# Editing a minibinder against a DUF3846 domain-containing protein

A serine lay on one helix of the target, a DUF3846 domain-containing protein, between a loop and a largely nonpolar helical surface. An 80-residue minibinder covered this site and was edited in successive variants, each made from the current lead, the best design up to that point. All structures and binding outcomes described here were predicted by computer, and none was measured.

Target sequence: MITAIVLPADLRTPIRTVELDKRDLNAYRGLVGGPLEIITFERPEATLYLNDEGKLEGLPLNQRATLMASVHNSAFRGRDVIVGDAFLVGPADRHGDDLSVPKELVTLLLRTERFRVLMQSEGDPEFYGNLLVYNHWLNAYAGAVEWAQRLPQVEEVRVVAAE

Starting binder: MHKLTEKQSLQISSALVEQARILLKSAAENAPKFTKEDYKYYKDLINELAANKDMKQMALTIFRLIVVVVFLDDILEKAK

Folding the sequences together gives this model.
């Protein structure tokens, strides 16, 4: 059993954790409503699962998953969208088995009340923040991707807890 | 992963524009901290994004519309 975070496309349905049998692909397919596709996340490493045929089926836009992928996968940012229900697990281990979603993401998305954005610019290994504090993770993710889009020197963005 | 068709892209963009305009009107009416400058900023941005029908830019346009909807929805939620 591994821990996953479910990201429903319907914003009225809250995100949640589920316990998932990493070897039961029917359970995986059940969560997304079809055959599986992945997007890999960085910082932290994770795997987002979605319906491979979701766009062909006309499934609704998933704003939450699209913004998250845009933060955690810079090649995805501004170049694609996610439709349908999605869920997060950790990276695959060396045998190809999925690990639990990083506890960092569980804490950030489900147990954090205040958020800030950190940015890393081209040619500088440091991440810098500003004074903006967000009260919802989704708004912080939207802020992060907006800055990455508006500031061409920004290569990486992160959403973190604000203390 | 499959790409959105042109029809799907325009349908998603149009739905997001409609939602953003509804939220903008509601923010102007119901959020006391929402200024005239905020209104003009979001109105001009929504109109710019609505006018862009370039399919090479449509994923970016949809992405930017998502950001607008999220920010306006948060403004209204804080006003409740």
């Amino acid at each position: 059993m591994i821990t996953a975070i479910v990201l429903p496309a319907d914003l009225r349905t809250p995100i949640r954790t589920v316990e998932l049998d990493k070897r039961d692909l029917n359970a995986y397919r059940g969560l997304v409503g079809g055959p599986l596709e992945i997007i890999t996340f960085e910082r932290p490493e994770a795997t987002l699962y979605l319906n491979d045929e979701g766009k062909l089926e006309g499934l609704p836009l998933n704003q939450r998953a699209t913004l998250m992928a845009s933060v955690h996968n810079s090649a995805f940012r501004g170049r694609d969208v996610i439709v349908g229900d999605a869920f997060l697990v950790g990276p695959a281990d060396r045998h190809g088995d999925d690990l639990s979603v990083p506890k960092e993401l569980v804490t950030l998305l489900l147990r954090t009340e205040r958020f800030r954005v950190l940015m890393q610019s081209e040619g500088d290994p440091e991440f810098y923040g500003n004074l903006l504090v967000y009260n919802h993770w989704l708004n912080a993710y939207a802020g992060a991707v907006e800055w990455a889009q508006r500031l061409p020197q920004v290569e990486e963005v992160r959403v973190v807890a604000a203390e | 992963m499959h790409k959105l068709t042109e029809k799907q892209s325009l349908q998603i963009s149009s739905a997001l524009v409609e939602q953003a305009r509804i939220l903008l009107k509601s923010a102007a009416e119901n959020a006391p901290k929402f200024t005239k400058e905020d209104y003009k900023y979001y109105k001009d941005l929504i109109n710019e994004l609505a006018a862009n029908k370039d399919m090479k830019q449509m994923a970016l346009t949809i992405f930017r519309l998502i950001v607008v909807v999220v920010f306006l929805d948060d403004i209204l939620e804080k006003a409740k």

The binder's third helix supplied most of the interface. Its F63 lay against that serine, target S70, while its I66 rested on target L61, Q63, T66 and L67, and its V67, V70 and F71 gathered around target A142. At the binder's N-terminus, M1 reached the target's strands, and H2, L4 and Q8 met target K55.

## Variant 1

Three binder edits, H to D at position 2, F to Y at position 63 and F to M at position 71, were predicted to diminish binding greatly. Binder Y63 gained hydrogen bonds to target S70 and the D80 backbone. However, binder D2 lost the packing on target L56, and binder M71 only grazed the helix that phenylalanine had covered. These losses, with others along target G78 to V81, may have outweighed the new bonds.

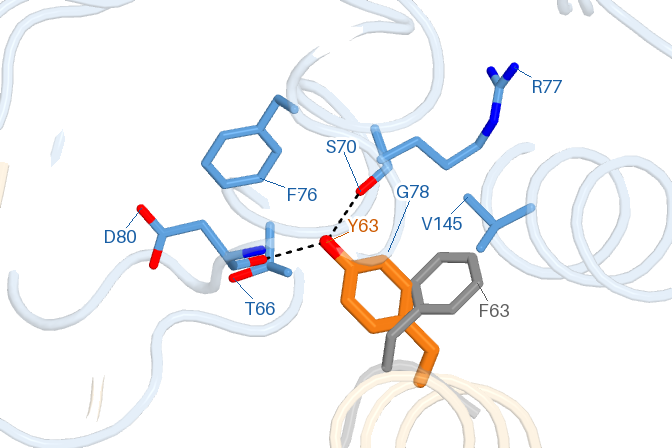
F to Y at position 63 is shown near target S70, G78 and D80, with the old side chain gray, the new one orange and target residues blue. Only one of the repeated predictions is pictured each time, with dashes for its possible hydrogen bonds; the text counts only contacts that most of the models share.

## Variant 2

With M to R at position 1 and A to V at position 59, predicted affinity was lower. Binder M1 had lain across target E37, I39 and L50, whereas arginine merely brushed target D52. Binder V59 added contact with target D80, but the binder shifted and its H2 and L4 lost their hold on target K55. A charged side chain may have suited the partly nonpolar strand surface poorly.

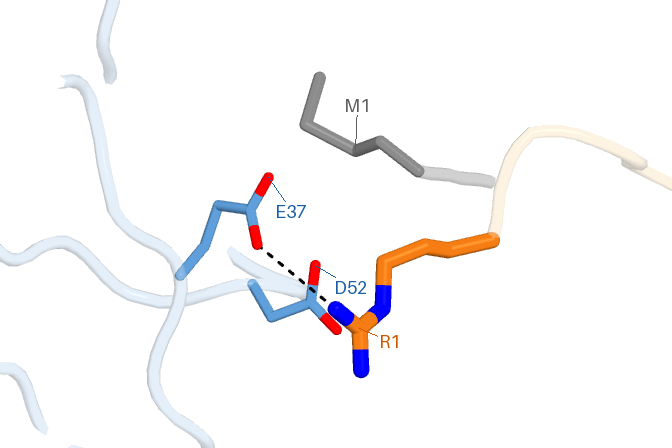
M to R at position 1 is shown near target E37 and D52, with the old binder laid onto the new pose.

## Variant 3

The variant carrying H to Y at position 2 and K to R at position 3 scored far below the current lead. In the binder's opening loop, Y2 preserved the contacts with target K55 and L56, and R3 remained peripheral. Binder M1 lost target I39 while binder V67 gained target E146, small changes that did not explain so large a drop.

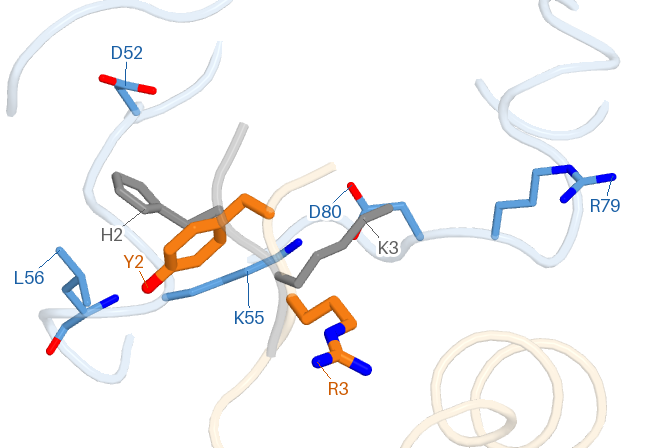
H to Y at position 2 and K to R at position 3 are shown near target K55, L56 and R79.

## Variant 4

Predicted affinity was much lower after Y to I at position 41, I to H at position 66 and D to E at position 74. The binder could no longer be placed reliably on the target. Polar histidine may have been a poor partner for target L61 and L67, and the longer glutamate may have disturbed the hydrogen bond to target N139, but neither effect was isolated.

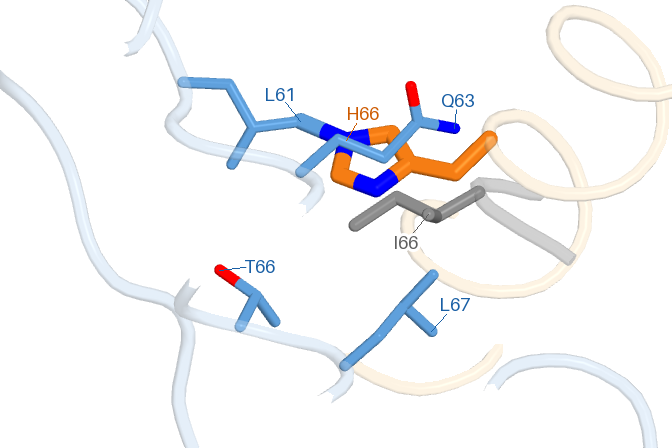
I to H at position 66 is shown with target L61, Q63, T66 and L67.

## Variant 5

Pairing Q to H at position 8 with I to M at position 66 was predicted to diminish binding sharply. On the binder's first helix, H8 kept the hydrogen bond to the target K55 backbone and added one to that of target L59. Binder M66, however, lost target L67, and binder K-free contacts loosened elsewhere, at target G78 and E146. Flexible methionine perhaps fitted the site less well than branched isoleucine.

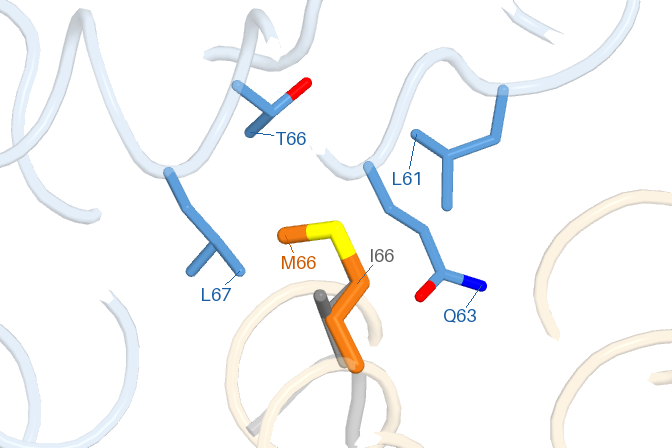
I to M at position 66 is shown with target L61, Q63, T66 and L67.

## Variant 6

The combination of R to Y at position 64 and I to M at position 66 scored far below the current lead. Binder Y64 settled against target Q149, which arginine had scarcely reached. As before, binder M66 lacked contact with target L67 and binder F71 lost target E146. The repeated pattern cast further suspicion on methionine.

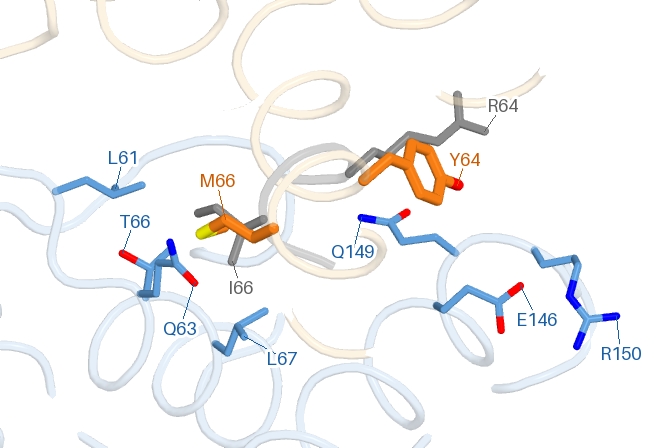
I to M at position 66 and R to Y at position 64 are shown near target L61, L67, E146 and Q149.

## Variant 7

After K to S at position 3, Y to G at position 41 and R to L at position 64, predicted affinity was far lower. The original residues had only skimmed the target, yet the binder adopted a different pose, with its L64 just reaching target L61. Glycine tends to destabilize helices, so weakening of the binder's second helix was one possible cause.

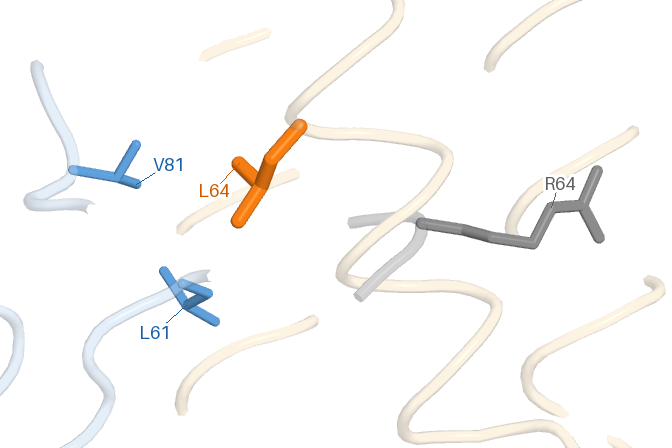
R to L at position 64 is shown near target L61 and V81, with the old binder laid onto the new pose.

## Variant 8

Editing R to A at position 64 and F to H at position 71 was predicted to diminish binding greatly. Binder F71 had covered target A142, G143 and E146, whereas histidine only grazed target N139. Binder A64 made no lasting contact, and the pose shifted. Alanine and glycine leave a shallow surface on a helix, which probably suited a broad nonpolar ring better than a smaller polar one.

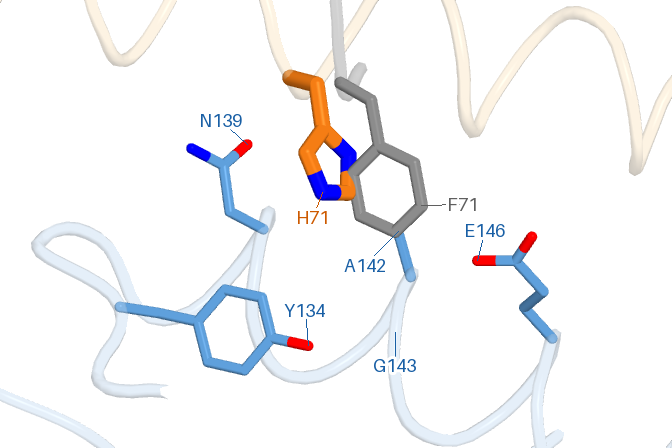
F to H at position 71 is shown near target N139, A142, G143 and E146.

## Variant 9

A variant with K to E at position 36, R to I at position 64 and D to H at position 74 scored far below the current lead. Binder H74 lost the hydrogen bond to target N139, and binder I64 met target L61 in a different pose. Binder position 36 stayed out of contact. Removing a polar anchor while adding nonpolar surface may have encouraged the rearrangement.

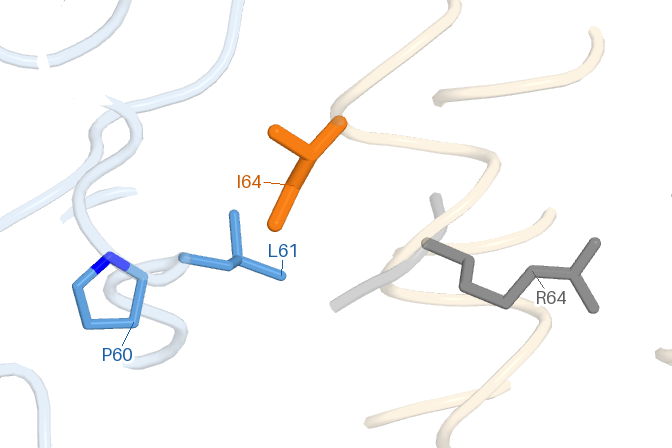
R to I at position 64 is shown near target P60 and L61, with the old binder laid onto the new pose.

## Variant 10

Predicted affinity was much lower with K to F at position 3 and Y to H at position 41. Binder F3 only brushed target K55, and binder H41 lost tyrosine's faint contact with target E146 and R150. Such marginal contacts left the result unexplained.

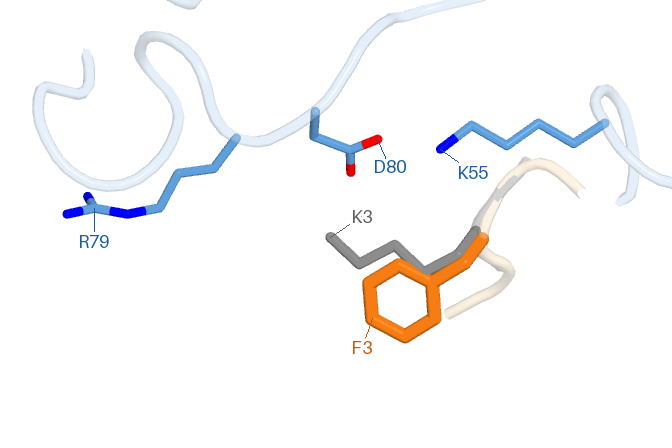
K to F at position 3 is shown near target K55, R79 and D80.

## Variant 11

Together, Q to W at position 8, A to Q at position 59 and V to R at position 67 were predicted to diminish binding severely. No dependable pose emerged. The original residues had met target K55, R79 and A142, respectively, and every replacement was larger, so crowding was a plausible cause. The starting design remained the current lead.

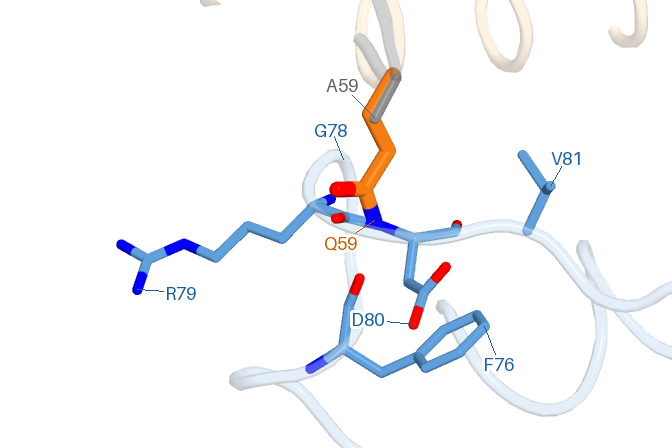
A to Q at position 59 is shown near target G78, R79 and D80, with the variant laid onto the earlier design's pose.

## Variant 12

Together, A to E at position 15 and F to Y at position 63 were predicted to boost binding. Binder E15 made no lasting target contact. Binder Y63 kept its ring against target V145 and Q149 while forming hydrogen bonds to target S70 and the backbone of G78 and D80. Binder Q19 also gained a hydrogen bond to target Q63.

The added hydroxyl probably satisfied polar groups that phenylalanine could only cover, suggesting that the accompanying edits had caused the drop in variant 1. Both E15 and Y63 were carried forward in the current lead.

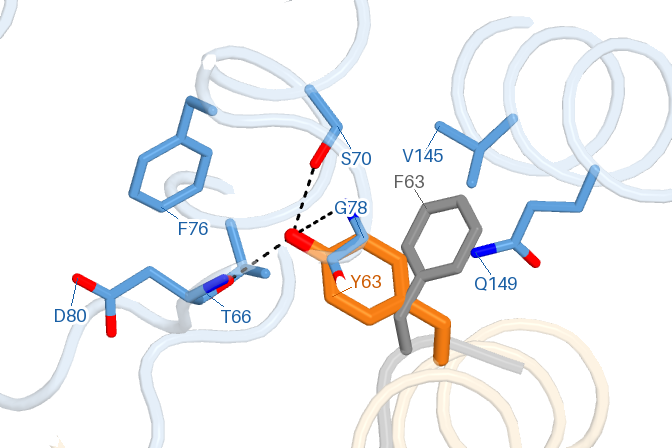
F to Y at position 63 is shown near target S70, G78, D80, V145 and Q149.

## Variant 13

With I to L at position 12 and V to F at position 70, the design scored far below the current lead, and its placement became uncertain. Binder I12 had been only loosely in touch with target L61, but binder V70 had nestled among target L138, N139 and A142. That space may have been too tight for a ring.

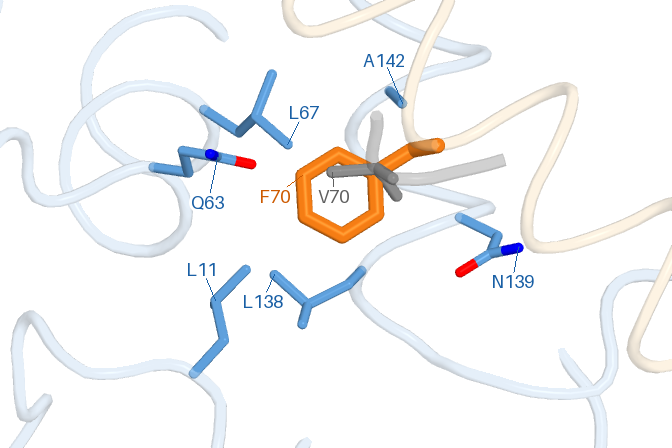
V to F at position 70 is shown near target L67, L138, N139 and A142.

## Variant 14

Predicted affinity was lower after F to M at position 71 and K to R at position 78. Binder M71 retained target A142 but lost N139, which the ring had contacted in the current lead. Binder R78 hardly reached target N135, where lysine had packed. Both edits appeared to loosen the far end of the third helix.

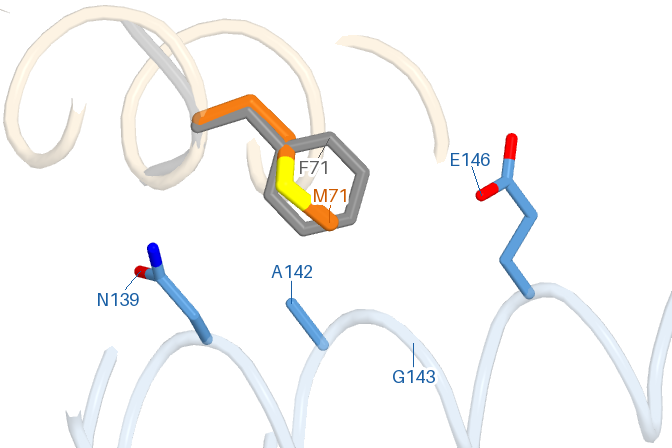
F to M at position 71 is shown near target N139, A142, G143 and E146.

## Variant 15

The edits L to M at position 4, I to L at position 66 and V to H at position 69 were predicted to diminish binding greatly. Binder M4 and H69 kept their predecessors' partners. Binder L66 exchanged target L67 for T66, and the hydrogen bonds from binder Q19 to target Q63 and from binder Y63 to target G78 disappeared. Since leucine and isoleucine are isomers, shape may have mattered here as well as hydrophobicity.

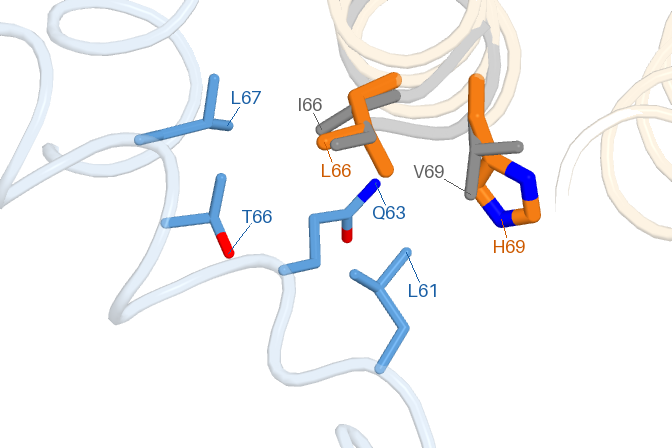
I to L at position 66 and V to H at position 69 are shown near target L61, Q63, T66 and L67.

## Variant 16

The variant combining L to F at position 4 with Y to F at position 63 scored far below the current lead. Binder F4 added target V83 to the existing packing on K55 and V81. Binder F63 still occupied its site but could not form tyrosine's hydrogen bonds, a loss that the extra nonpolar contact apparently did not offset.

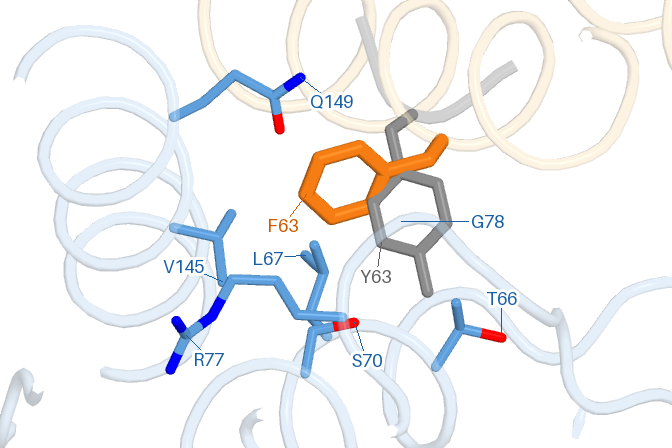
Y to F at position 63 is shown near target S70, R77, G78 and V145.

## Variant 17

With M to H at position 1 and Y to F at position 63, predicted affinity was lower. Binder H1 traded packing on the target's strands for hydrogen bonds to target E37 and D80. Binder F63 again gave up the bonds to target S70 and the nearby loop, consistent with a preference for polar contacts there, although this reversal was never tested alone.

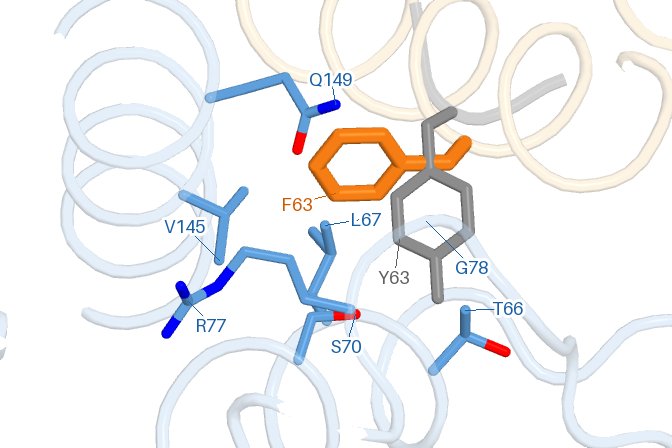
Y to F at position 63 is shown with target S70, G78, V145 and Q149.

## Variant 18

With S to N at position 14, L to K at position 60 and Y to Q at position 63, predicted affinity was higher. Binder Q63 gave up the ring's packing on target V145 and Q149 but kept the hydrogen bonds to target S70 and the backbone of G78 and D80. An amide can both donate and accept such bonds, which may have made the ring dispensable.

Binder K60 left target Q149 and formed a backbone-to-backbone hydrogen bond with target G78, while binder N14 stayed clear of the interface. No single edit could be credited, and all three were kept.

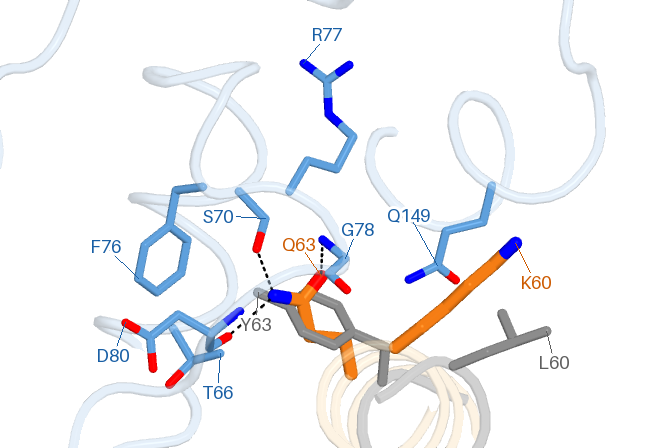
Y to Q at position 63 and L to K at position 60 are shown near target T66, S70, G78 and D80.

## The final design

Variant 18 was the best design overall, with predicted affinity far higher than at the start. It differed from the starting binder by carrying N14, E15, K60 and Q63.

Final binder: MHKLTEKQSLQISNELVEQARILLKSAAENAPKFTKEDYKYYKDLINELAANKDMKQMAKTIQRLIVVVVFLDDILEKAK

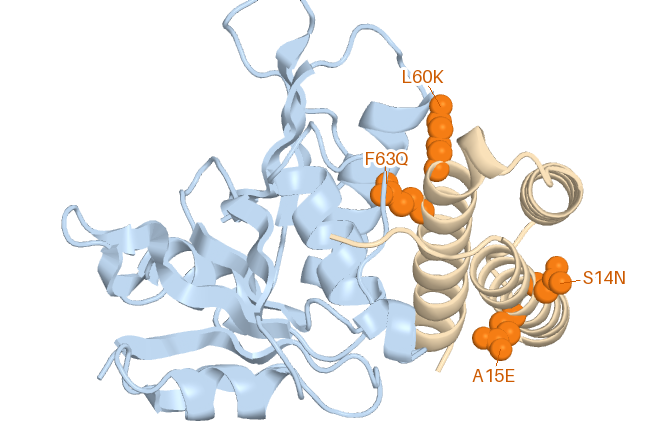
The whole final complex is shown with the target pale blue, the binder pale orange and the side chains that differ from the start as orange spheres.

## What the target wanted from a binder

The predictions favored a largely nonpolar third helix with a hydrogen-bonding side chain at binder position 63, either glutamine or tyrosine, directed at target S70 and the backbone of G78 and D80. Along that helix they favored branched I66 against target L61 and L67, compact V67 and V70 beside target A142, aromatic F71 over target A142 and G143, and polar D74 at target N139. Elsewhere, the best design retained nonpolar M1 on the target's strands, H2, L4 and Q8 around target K55, and small A59 against target R79.

The predictions disfavored variants that replaced binder I66 or F71, enlarged binder positions 59, 67 or 70, or made position 1 polar. Variants edited at binder positions 3, 41 or 64 also scored far below the current lead, despite those residues' sparse contacts. Because every variant combined edits, each of these preferences remained an inference.